# Shaping a nanobody against a glucosamine/galactosamine-6-phosphate isomerase domain

A loop aspartate stands out at this site, with arginines beside it and a glutamate-rich helix nearby. It belongs to our target, a glucosamine/galactosamine-6-phosphate isomerase domain-containing protein from Bacteroidota. Every structure here, and every gain, loss or tie, is computed rather than measured.

Target sequence: METNNQKNLNPMKITYFDDSSKMSAFASLMVLNELRKKQYLLIAAATGGSPEGLYQMLEKRYQFDPELFEKLRVLKLDEWGGIPMSDPGSCHSYLNEKVLKPLHVSSDRYLAFDSAAPDPAEECRRIQEEIDHTGPIDCCILGLGKNGHIGFNEPASILQSDCHVAKLSAETIDHPLVQAMSQTPSFGMTVGMKGIMQSKKILLLITGSGKQEAIKKLMEKEISTQLPASFLWLHGDVECLIDKTSC

Starting nanobody: QVQLQESGGGLVQAGGSLRLSCTTSGFTISRYILSWFRQAPGEEREFVGAIRRSEGRTDYADSVKGRFTISRDNAKNTFYLQMNSLKTEDTAVYYCAKMAFYPPYYDESSVTYWGQGTQVTVSS

Predicted starting complex, target first:
């Protein structure tokens, strides 16, 4: 018996774009739509190349409609451990340059792991407590790691629900931001699988080189801790936006 | 282990001043919005004022604006409510509180941890 849509529905909505600029323009419209619905929107912001164009488009919109961003709240998705926050390779430095300053997000509206926390596990518990009280995340902005990680939720025999200290894979350490650092970090701090999966909307942005194998594995729809992004198939509102040049 | 404890309450004549302290443990006060609430007999707990994480920006209920001032000493993990020009309607149990990250409203639903309260009585 063939029933058309209901038995073949795919909860992850996949859209392909000719280039990263068109992908980013579409992603920005989705974020702006959510922001119009809820001015104190809580976004979880990834770093790296994938969301960069999105953040530039939001900056352009700020120039025309600054009041829309007046109450925007930003959660830093993850951070490298054991480096100063001022390190040019830190996730803080990236977000400060590309999001916080351009959108005028004051420190009161920014929730972030401290990269230099003397007790990283306690820092992760602090952030988790804040998410529990102020969340869920309204819009979670993610990139796809070359090995399928999201945030610093790396392939492993188990994945962790809460914010936690993460051991980083070789693929993750090969990140361009790490090349700006004085030393290679061996750990990070990340929003865990619970925070990501409880988000009301997830934007998975896929662009850049080296993503072909992760994309292929993701499209197999097999849920595995060895491919953390595969858990997104279980979420009810994922927009997977793909730059075709990464295929 | 988050704890907040008020002190400095007591009896004061109308027109007088009183300073409340909130001594905290189990968290770093500079990372949070901190607030004062009060509850008069037979009434609901109401917002008095808040101090934000950075630079000491403050917000007050209209009924106390200009008379009450919130400050903090991050080194002592303590924050304060200075109450001047007290009126009999300021009589209440005063509570300090740790707020959720950037709440949409300053009300009880945005409080993550409460102090135990201290009585302030303003006599005519």
């Amino acid at each position: 018996m063939e029933t058309n849509n209901q038995k073949n529905l795919n909860p992850m909505k996949i859209t392909y774009f000719d280039d990263s600029s068109k992908m980013s323009a579409f992603a920005s419209l989705m974020v702006l739509n959510e922001l119009r619905k809820k001015q104190y929107l809580l976004i979880a912001a990834a770093t790296g190349g994938s969301p960069e164009g999105l953040y530039q488009m939001l900056e352009k919109r700020y120039q025309f409609d600054p009041e829309l961003f007046e109450k925007l709240r930003v959660l830093k998705l993850d951070e490298w451990g054991g480096i100063p926050m001022s390190d040019p390779g830190s996730c803080h430095s990236y977000l400060n340059e590309k999001v916080l300053k351009p959108l005028h997000v004051s420190s009161d509206r920014y929730l972030a792991f401290d990269s230099a926390a003397p007790d990283p596990a306690e820092e992760c518990r602090r952030i988790q407590e804040e998410i529990d009280h102020t969340g869920p995340i309204d819009c979670c902005i993610l990139g796809l790691g070359k090995n399928g990680h999201i945030g610093f939720n790396e392939p492993a025999s188990i994945l962790q629900s809460d914010c936690h200290v993460a051991k980083l894979s070789a693929e993750t350490i090969d990140h361009p931001l790490v090349q700006a650092m004085s030393q290679t970090p061996s750990f990070g701090m990340t929003v865990g699988m619970k925070g990501i999966m409880q988000s009301k909307k997830i934007l998975l942005l896929i662009t850049g080189s080296g993503k072909q194998e992760a994309i292929k594995k993701l499209m197999e729809k097999e849920i595995s801790t060895q491919l953390p992004a595969s858990f997104l198939w279980l979420h009810g509102d994922v927009e997977c936006l793909i730059d075709k040049t990464s295929c | 282990q988050v704890q907040l404890q008020e002190s400095g309450g007591g009896l004061v004549q109308a027109g007088g001043s009183l300073r409340l302290s909130c001594t905290t443990s189990g968290f770093t006060i500079s990372r949070y919005i901190l607030s004062w609430f009060r509850q008069a007999p037979g009434e609901e707990r109401e917002f008095v004022g808040a101090i934000r994480r950075s630079e000491g920006r403050t917000d007050y209920a209209d009924s106390v604006k200009g008379r009450f001032t919130i400050s903090r000493d991050n080194a002592k993990n303590t924050f304060y409510l200075q109450m001047n020009s007290l009126k009999t309607e300021d009589t209440a149990v005063y509570y300090c509180a740790k707020m959720a990250f950037y709440p949409p409203y300053y009300d009880e639903s945005s409080v993550t941890y409460w102090g135990q309260g201290t009585q302030v009585t303003v006599s005519s």

Numbering runs sequentially along each chain, and residues belong to the nanobody unless marked as the target's. Initially, CDR1 meets the helix, CDR2 meets the loop around target Asp108, and CDR3 spans both. We compare each mutant with the reference, the best design so far.

## Arg31Tyr and Met99Phe

Problem: What is your verdict on Arg31Tyr with Met99Phe: help, hindrance or neither?

Solution: A predicted help. In CDR1, Arg31 forms salt bridges with target Asp114 and Glu123 but lies against the like-charged target Arg126. Tyrosine still rests on that arginine and hydrogen-bonds to the aspartate, plausibly relieving repulsion. Position 99 in CDR3 makes no steady contact either way, though it may contribute. Both replacements enter the reference.

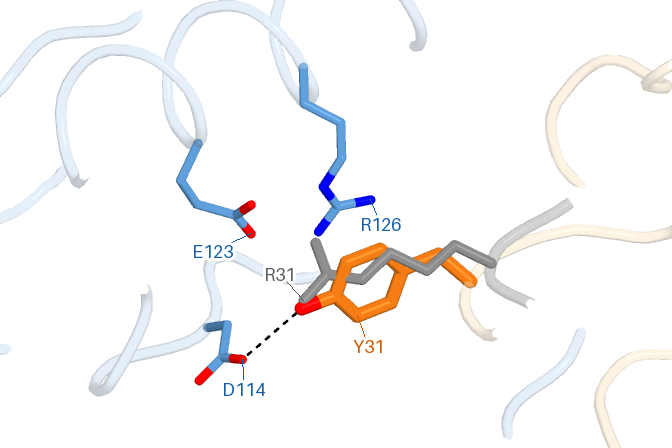
Arg31Tyr, with the old side chain gray, the new one orange, and target Asp114, Glu123 and Arg126 blue. Only one of the repeated predictions is pictured each time, with dashes for its possible hydrogen bonds; some don't hold up in repeat predictions, and the text doesn't count them.

## Tyr31Arg and Tyr102Leu

Problem: What do Tyr31Arg and Tyr102Leu do to the strength of the complex?

Solution: They weaken it greatly in the prediction, leaving no reliable placement. Arginine may restore the repulsion, while CDR3 loses a ring lying against target Tyr40, Arg73, Asp108 and Arg109. Since the starting design docks with Arg31, that residue alone seems an insufficient explanation. The reference stands.

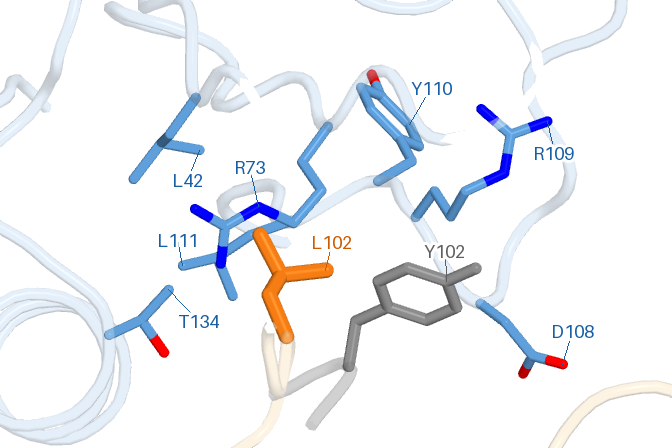
Tyr102Leu near target Arg73, Asp108 and Arg109.

## Lys98Val and Pro103Ser

Problem: Would Lys98Val with Pro103Ser bind any differently from the reference?

Solution: Yes, far more weakly by prediction, with no dependable pose. Valine cannot reproduce the salt bridge from Lys98 in CDR3 to target Glu130. Pro103 only grazes target Tyr40, but its rigidity may shape the loop. We keep neither replacement.

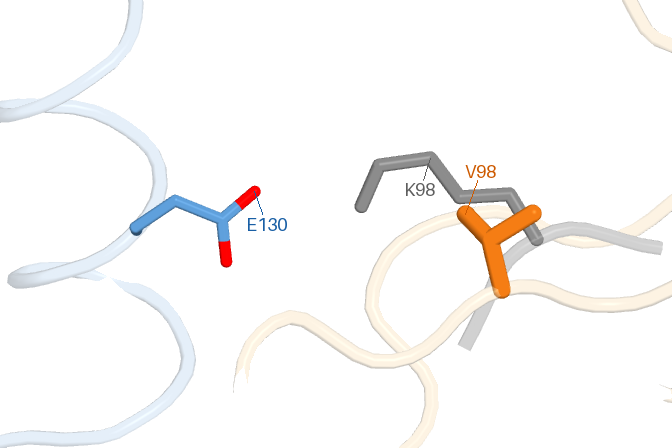
Lys98Val beside target Glu130.

## Phe101Trp and Pro104Ser

Problem: Is the mutant with Phe101Trp and Pro104Ser going to bind worse?

Solution: Yes, it is predicted to be far worse, and its position is uncertain. Phe101 in CDR3 nestles among target Arg73, Arg109, Tyr110, Leu111, Glu130 and Thr134, where tryptophan may be too bulky. Serine also removes the proline ring resting on target Tyr40. We discard both.

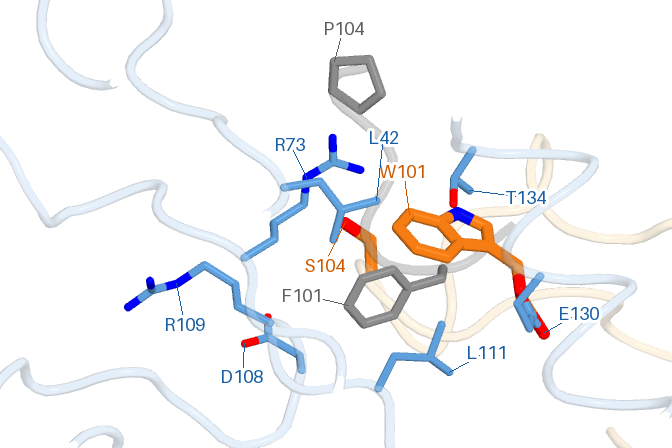
Phe101Trp and Pro104Ser with target Arg73, Leu111 and Thr134.

## Arg52Asn and Pro104Leu

Problem: Would adopting Arg52Asn and Pro104Leu improve our hit?

Solution: No, this is a large computed setback, without a trustworthy complex. Arg52 in CDR2 lies against target Asp108, which a shorter, neutral asparagine probably suits less well. Leucine replaces the proline touching target Tyr40 and may loosen CDR3. The reference stays.

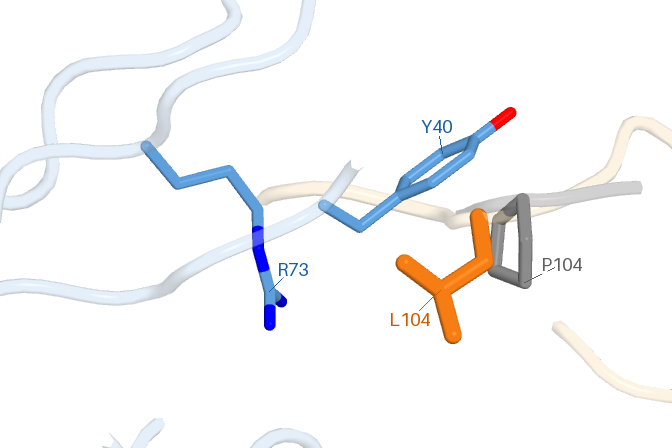
Pro104Leu laid onto the reference pose, near target Tyr40 and Arg73.

## Phe101Tyr and Ser110Thr

Problem: Can you tell me what Phe101Tyr and Ser110Thr do to affinity?

Solution: They lower predicted affinity sharply, and no convincing pose emerges. Tyrosine adds a hydroxyl that may find neither room nor a partner near target Leu111. Ser110 in CDR3 has no steady contact, so suspicion falls on position 101, although the pairing cannot prove it. Neither is retained.

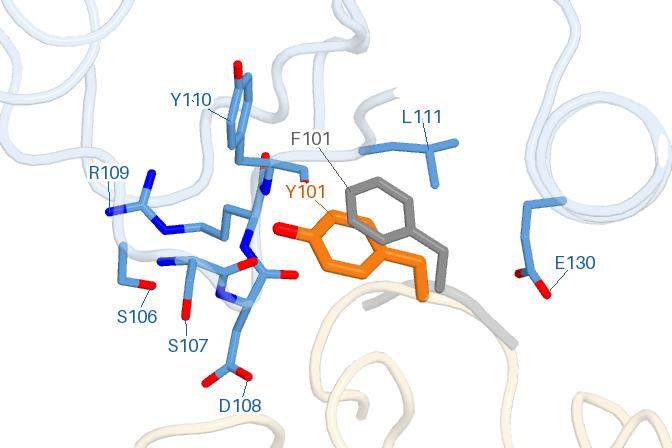
Phe101Tyr laid onto the reference pose, near target Arg109, Tyr110 and Leu111.

## Arg52Asn and Phe101Thr

Problem: Are Arg52Asn and Phe101Thr a help, a hindrance or neither?

Solution: A severe predicted hindrance, with the docking unresolved. Small, polar threonine is unlikely to fill the phenyl ring's space, and asparagine again removes a positive charge beside target Asp108. Either could be responsible, and both are dropped.

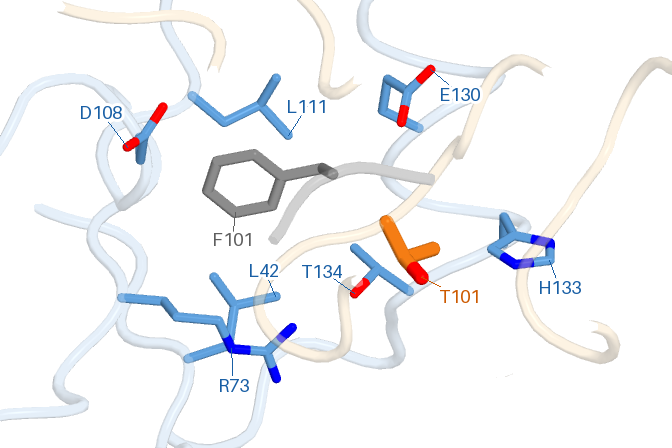
Phe101Thr laid onto the reference pose, near target Arg73, Leu111 and Thr134.

## Ser54Lys and Tyr113Ile

Problem: How do Ser54Lys and Tyr113Ile affect the strength of the complex?

Solution: The modelled complex is much weaker and has no settled arrangement. Ser54 in CDR2 hydrogen-bonds to target Asp108 through both backbone and side chain, a close fit that lysine may spoil despite its attractive charge. Isoleucine lacks the hydroxyl linking Tyr113 in CDR3 to target Glu129. The reference holds.

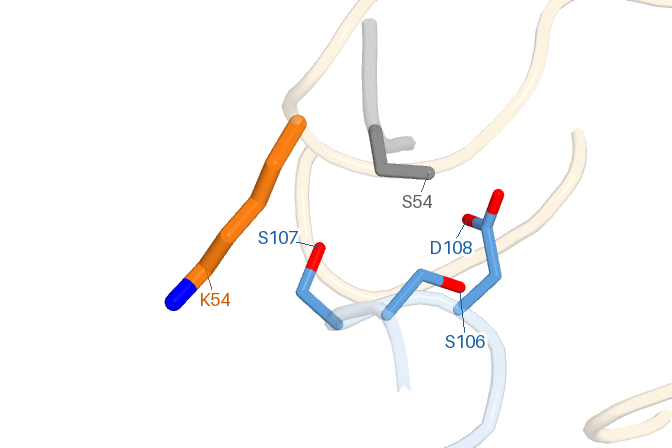
Ser54Lys laid onto the reference pose, beside target Ser106, Ser107 and Asp108.

## Gly56Asp and Tyr102Gly

Problem: Would Gly56Asp and Tyr102Gly leave the nanobody binding any differently?

Solution: Yes, more strongly, the prediction says. Glycine gives up the tyrosine's broad packing and merely brushes target Arg73 and Thr134. However, Pro103 now settles against target Tyr40 and Arg73 as Pro104 leaves that tyrosine, and Ser54 shifts its hydrogen bonding from target Asp108 to target Ser107. Removing the ring may let the loops seat better. Position 56 in CDR2 makes no steady contact before or after. Both replacements are carried forward.

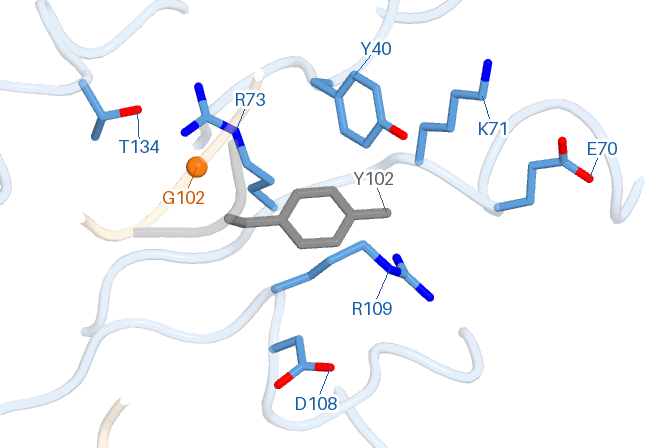
Tyr102Gly with target Tyr40, Arg73, Asp108 and Thr134.

## Arg53Ser and Lys98Glu

Problem: Will the mutant carrying Arg53Ser and Lys98Glu bind worse?

Solution: Yes, far worse as computed, and it cannot be placed reliably. Arg53 in CDR2 hydrogen-bonds to the backbone of target Ser107 and Tyr110, probably beyond serine's reach. Glu98 would face target Glu130 with a like charge in place of a salt bridge. Neither is kept.

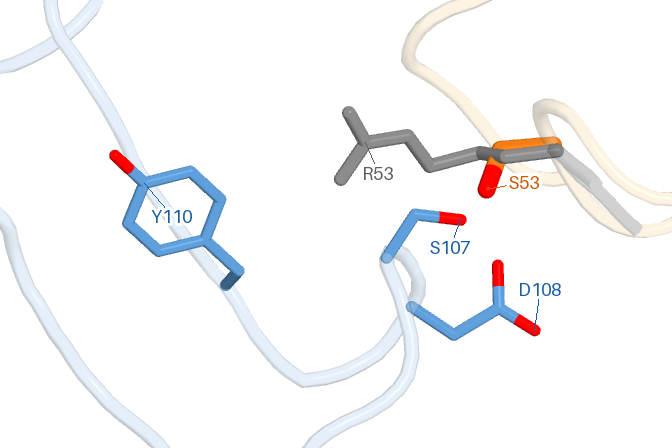
Arg53Ser laid onto the reference pose, near target Ser107, Asp108 and Tyr110.

## Gly102Tyr and Ser109Thr

Problem: Would swapping the reference for the mutant with Gly102Tyr and Ser109Thr improve our hit?

Solution: No, it is a predicted setback. Tyrosine regains its packing on target Arg73, Asp108 and Arg109, but Pro103 leaves target Tyr40, and target Asp108 loses its contact with Ile33 and a salt bridge with Arg52. Position 109 in CDR3 has no lasting contact, so the ring again seems to cost more than it earns. The reference is unchanged.

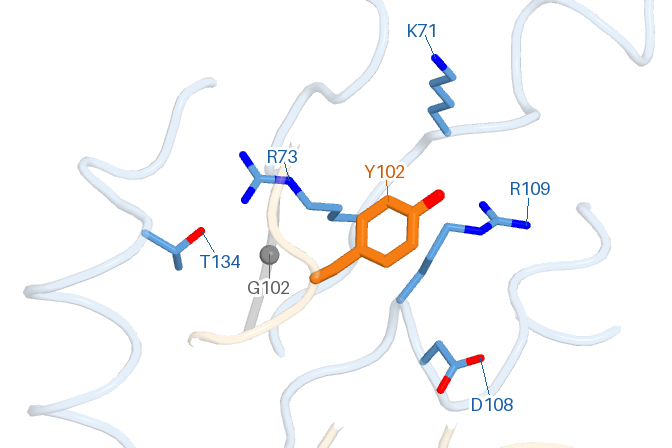
Gly102Tyr beside target Arg73, Asp108 and Arg109.

## Tyr31Arg and Tyr32Asn

Problem: What happens to affinity with Tyr31Arg and Tyr32Asn?

Solution: Predicted affinity falls steeply, and the pose becomes uncertain. Tyr32 in CDR1 both touches and hydrogen-bonds to target Arg126 and Glu130, which asparagine may be too short to manage. Arg31 would also return positive charge beside that arginine. We keep both tyrosines.

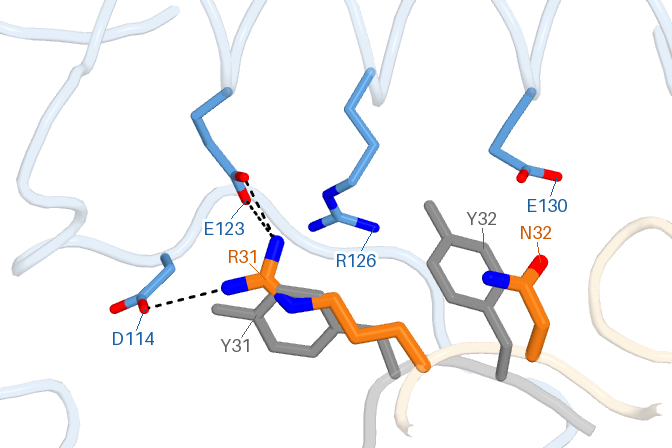
Tyr31Arg and Tyr32Asn with target Asp114, Glu123, Arg126 and Glu130.

## Arg53Lys and Ser110Asp

Problem: Your verdict on Arg53Lys with Ser110Asp: help, hindrance or neither?

Solution: A computed hindrance. Lysine preserves the hydrogen bonds to the backbone of target Ser107 and Tyr110, and position 110 still lacks a steady partner, so local contacts do not explain it. Elsewhere, some contacts form, but Pro103 parts from target Tyr40 and Arg73, and the Phe101 backbone loses its bond to target Thr134. Both replacements are set aside.

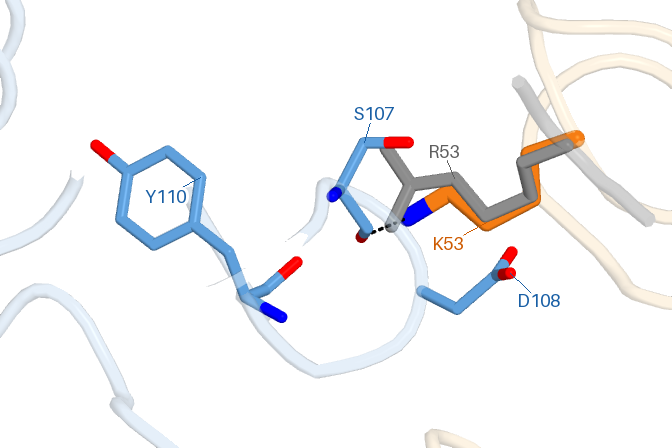
Arg53Lys beside target Ser107, Asp108 and Tyr110.

## Gly102Ala and Pro104Glu

Problem: What do Gly102Ala and Pro104Glu do to the strength of the complex?

Solution: They strengthen the modelled complex. Where glycine hardly made contact, alanine sits against target Arg73 and Arg109. Glu104 rests on target Tyr40, which the proline no longer reached, and both new residues hydrogen-bond to that tyrosine through their backbones. These gains apparently outweigh lost contacts with target Ser107, His133 and Thr134. The pair joins the reference.

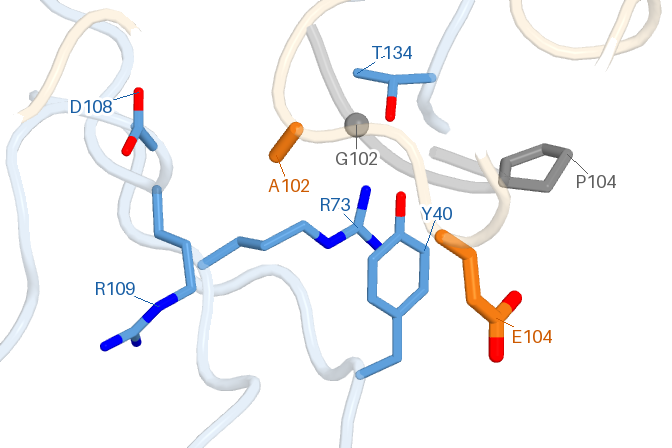
Gly102Ala and Pro104Glu with target Tyr40, Arg73 and Arg109.

## Tyr31Lys and Ala102Leu

Problem: Would Tyr31Lys with Ala102Leu bind any differently from the reference?

Solution: No, predicted binding is essentially the same. Lysine trades the tyrosine's hydrogen bond for salt bridges with target Asp114 and Glu123, but brings like charge near target Arg126. Leucine exchanges alanine's arginine contacts for packing and a backbone bond with target Asp108, while Glu104 gains a salt bridge to target Lys71. Gains and losses may cancel, and leucine is evidently tolerable in this setting. The reference stays.

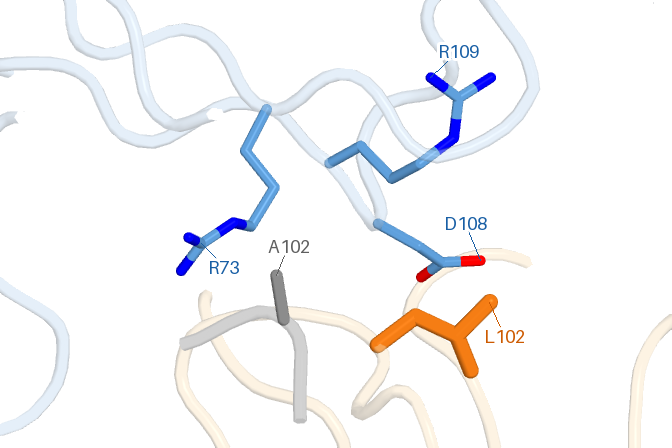
Ala102Leu near target Arg73, Asp108 and Arg109.

## Ile33Ser and Arg52Lys

Problem: Is the mutant with Ile33Ser and Arg52Lys going to bind worse?

Solution: Yes, it is expected to. Ile33 in CDR1 and Arg52 both press against target Asp108, whereas their replacements only skim it. Lysine retains the charge, so the loss may reflect a poorer fit at either position. Neither is adopted.

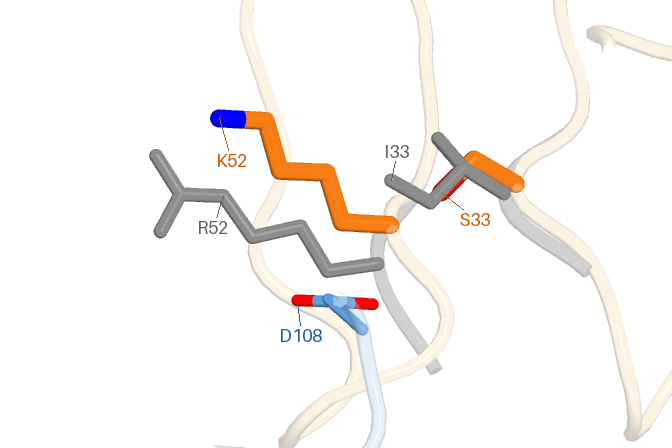
Arg52Lys and Ile33Ser beside target Asp108.

## What this target wants from a binder

The best design carries Arg31Tyr, Gly56Asp, Met99Phe, Tyr102Ala and Pro104Glu. It is predicted to bind far better than the start, with a confidently modelled interface.

Final nanobody: QVQLQESGGGLVQAGGSLRLSCTTSGFTISYYILSWFRQAPGEEREFVGAIRRSEDRTDYADSVKGRFTISRDNAKNTFYLQMNSLKTEDTAVYYCAKFAFAPEYYDESSVTYWGQGTQVTVSS

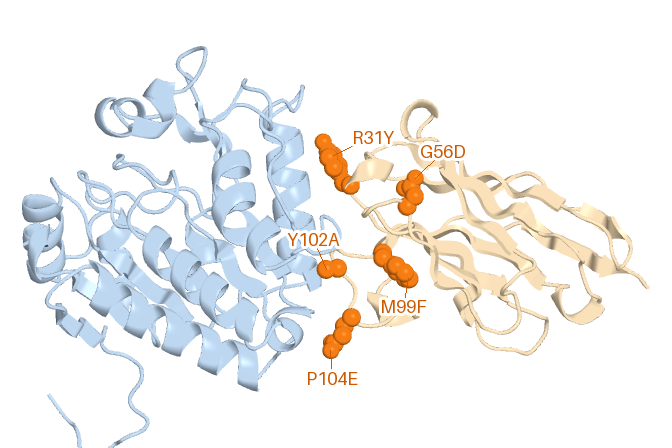
The whole final complex, with the target pale blue, the nanobody pale orange and side chains that differ from the start as orange spheres.

The predictions favor phenylalanine at 101, between the target's loop and helix. Along the helix, they favor Lys98 paired with target Glu130, and hydrogen-bonding tyrosines at 31, 32 and 113, although lysine at 31 ties in one pairing. Around target Asp108, they favor Ile33, arginines at 52 and 53, and a small, polar Ser54. Near target Tyr40 and Arg73, they favor a small residue over tyrosine at 102, with Ala102 and Glu104 doing well together.

They discourage resizing or adding polarity to Phe101, removing the positive charge at 98, and shortening the side chains around target Asp108. Because every mutant carries paired replacements, each of these single-position preferences remains an inference.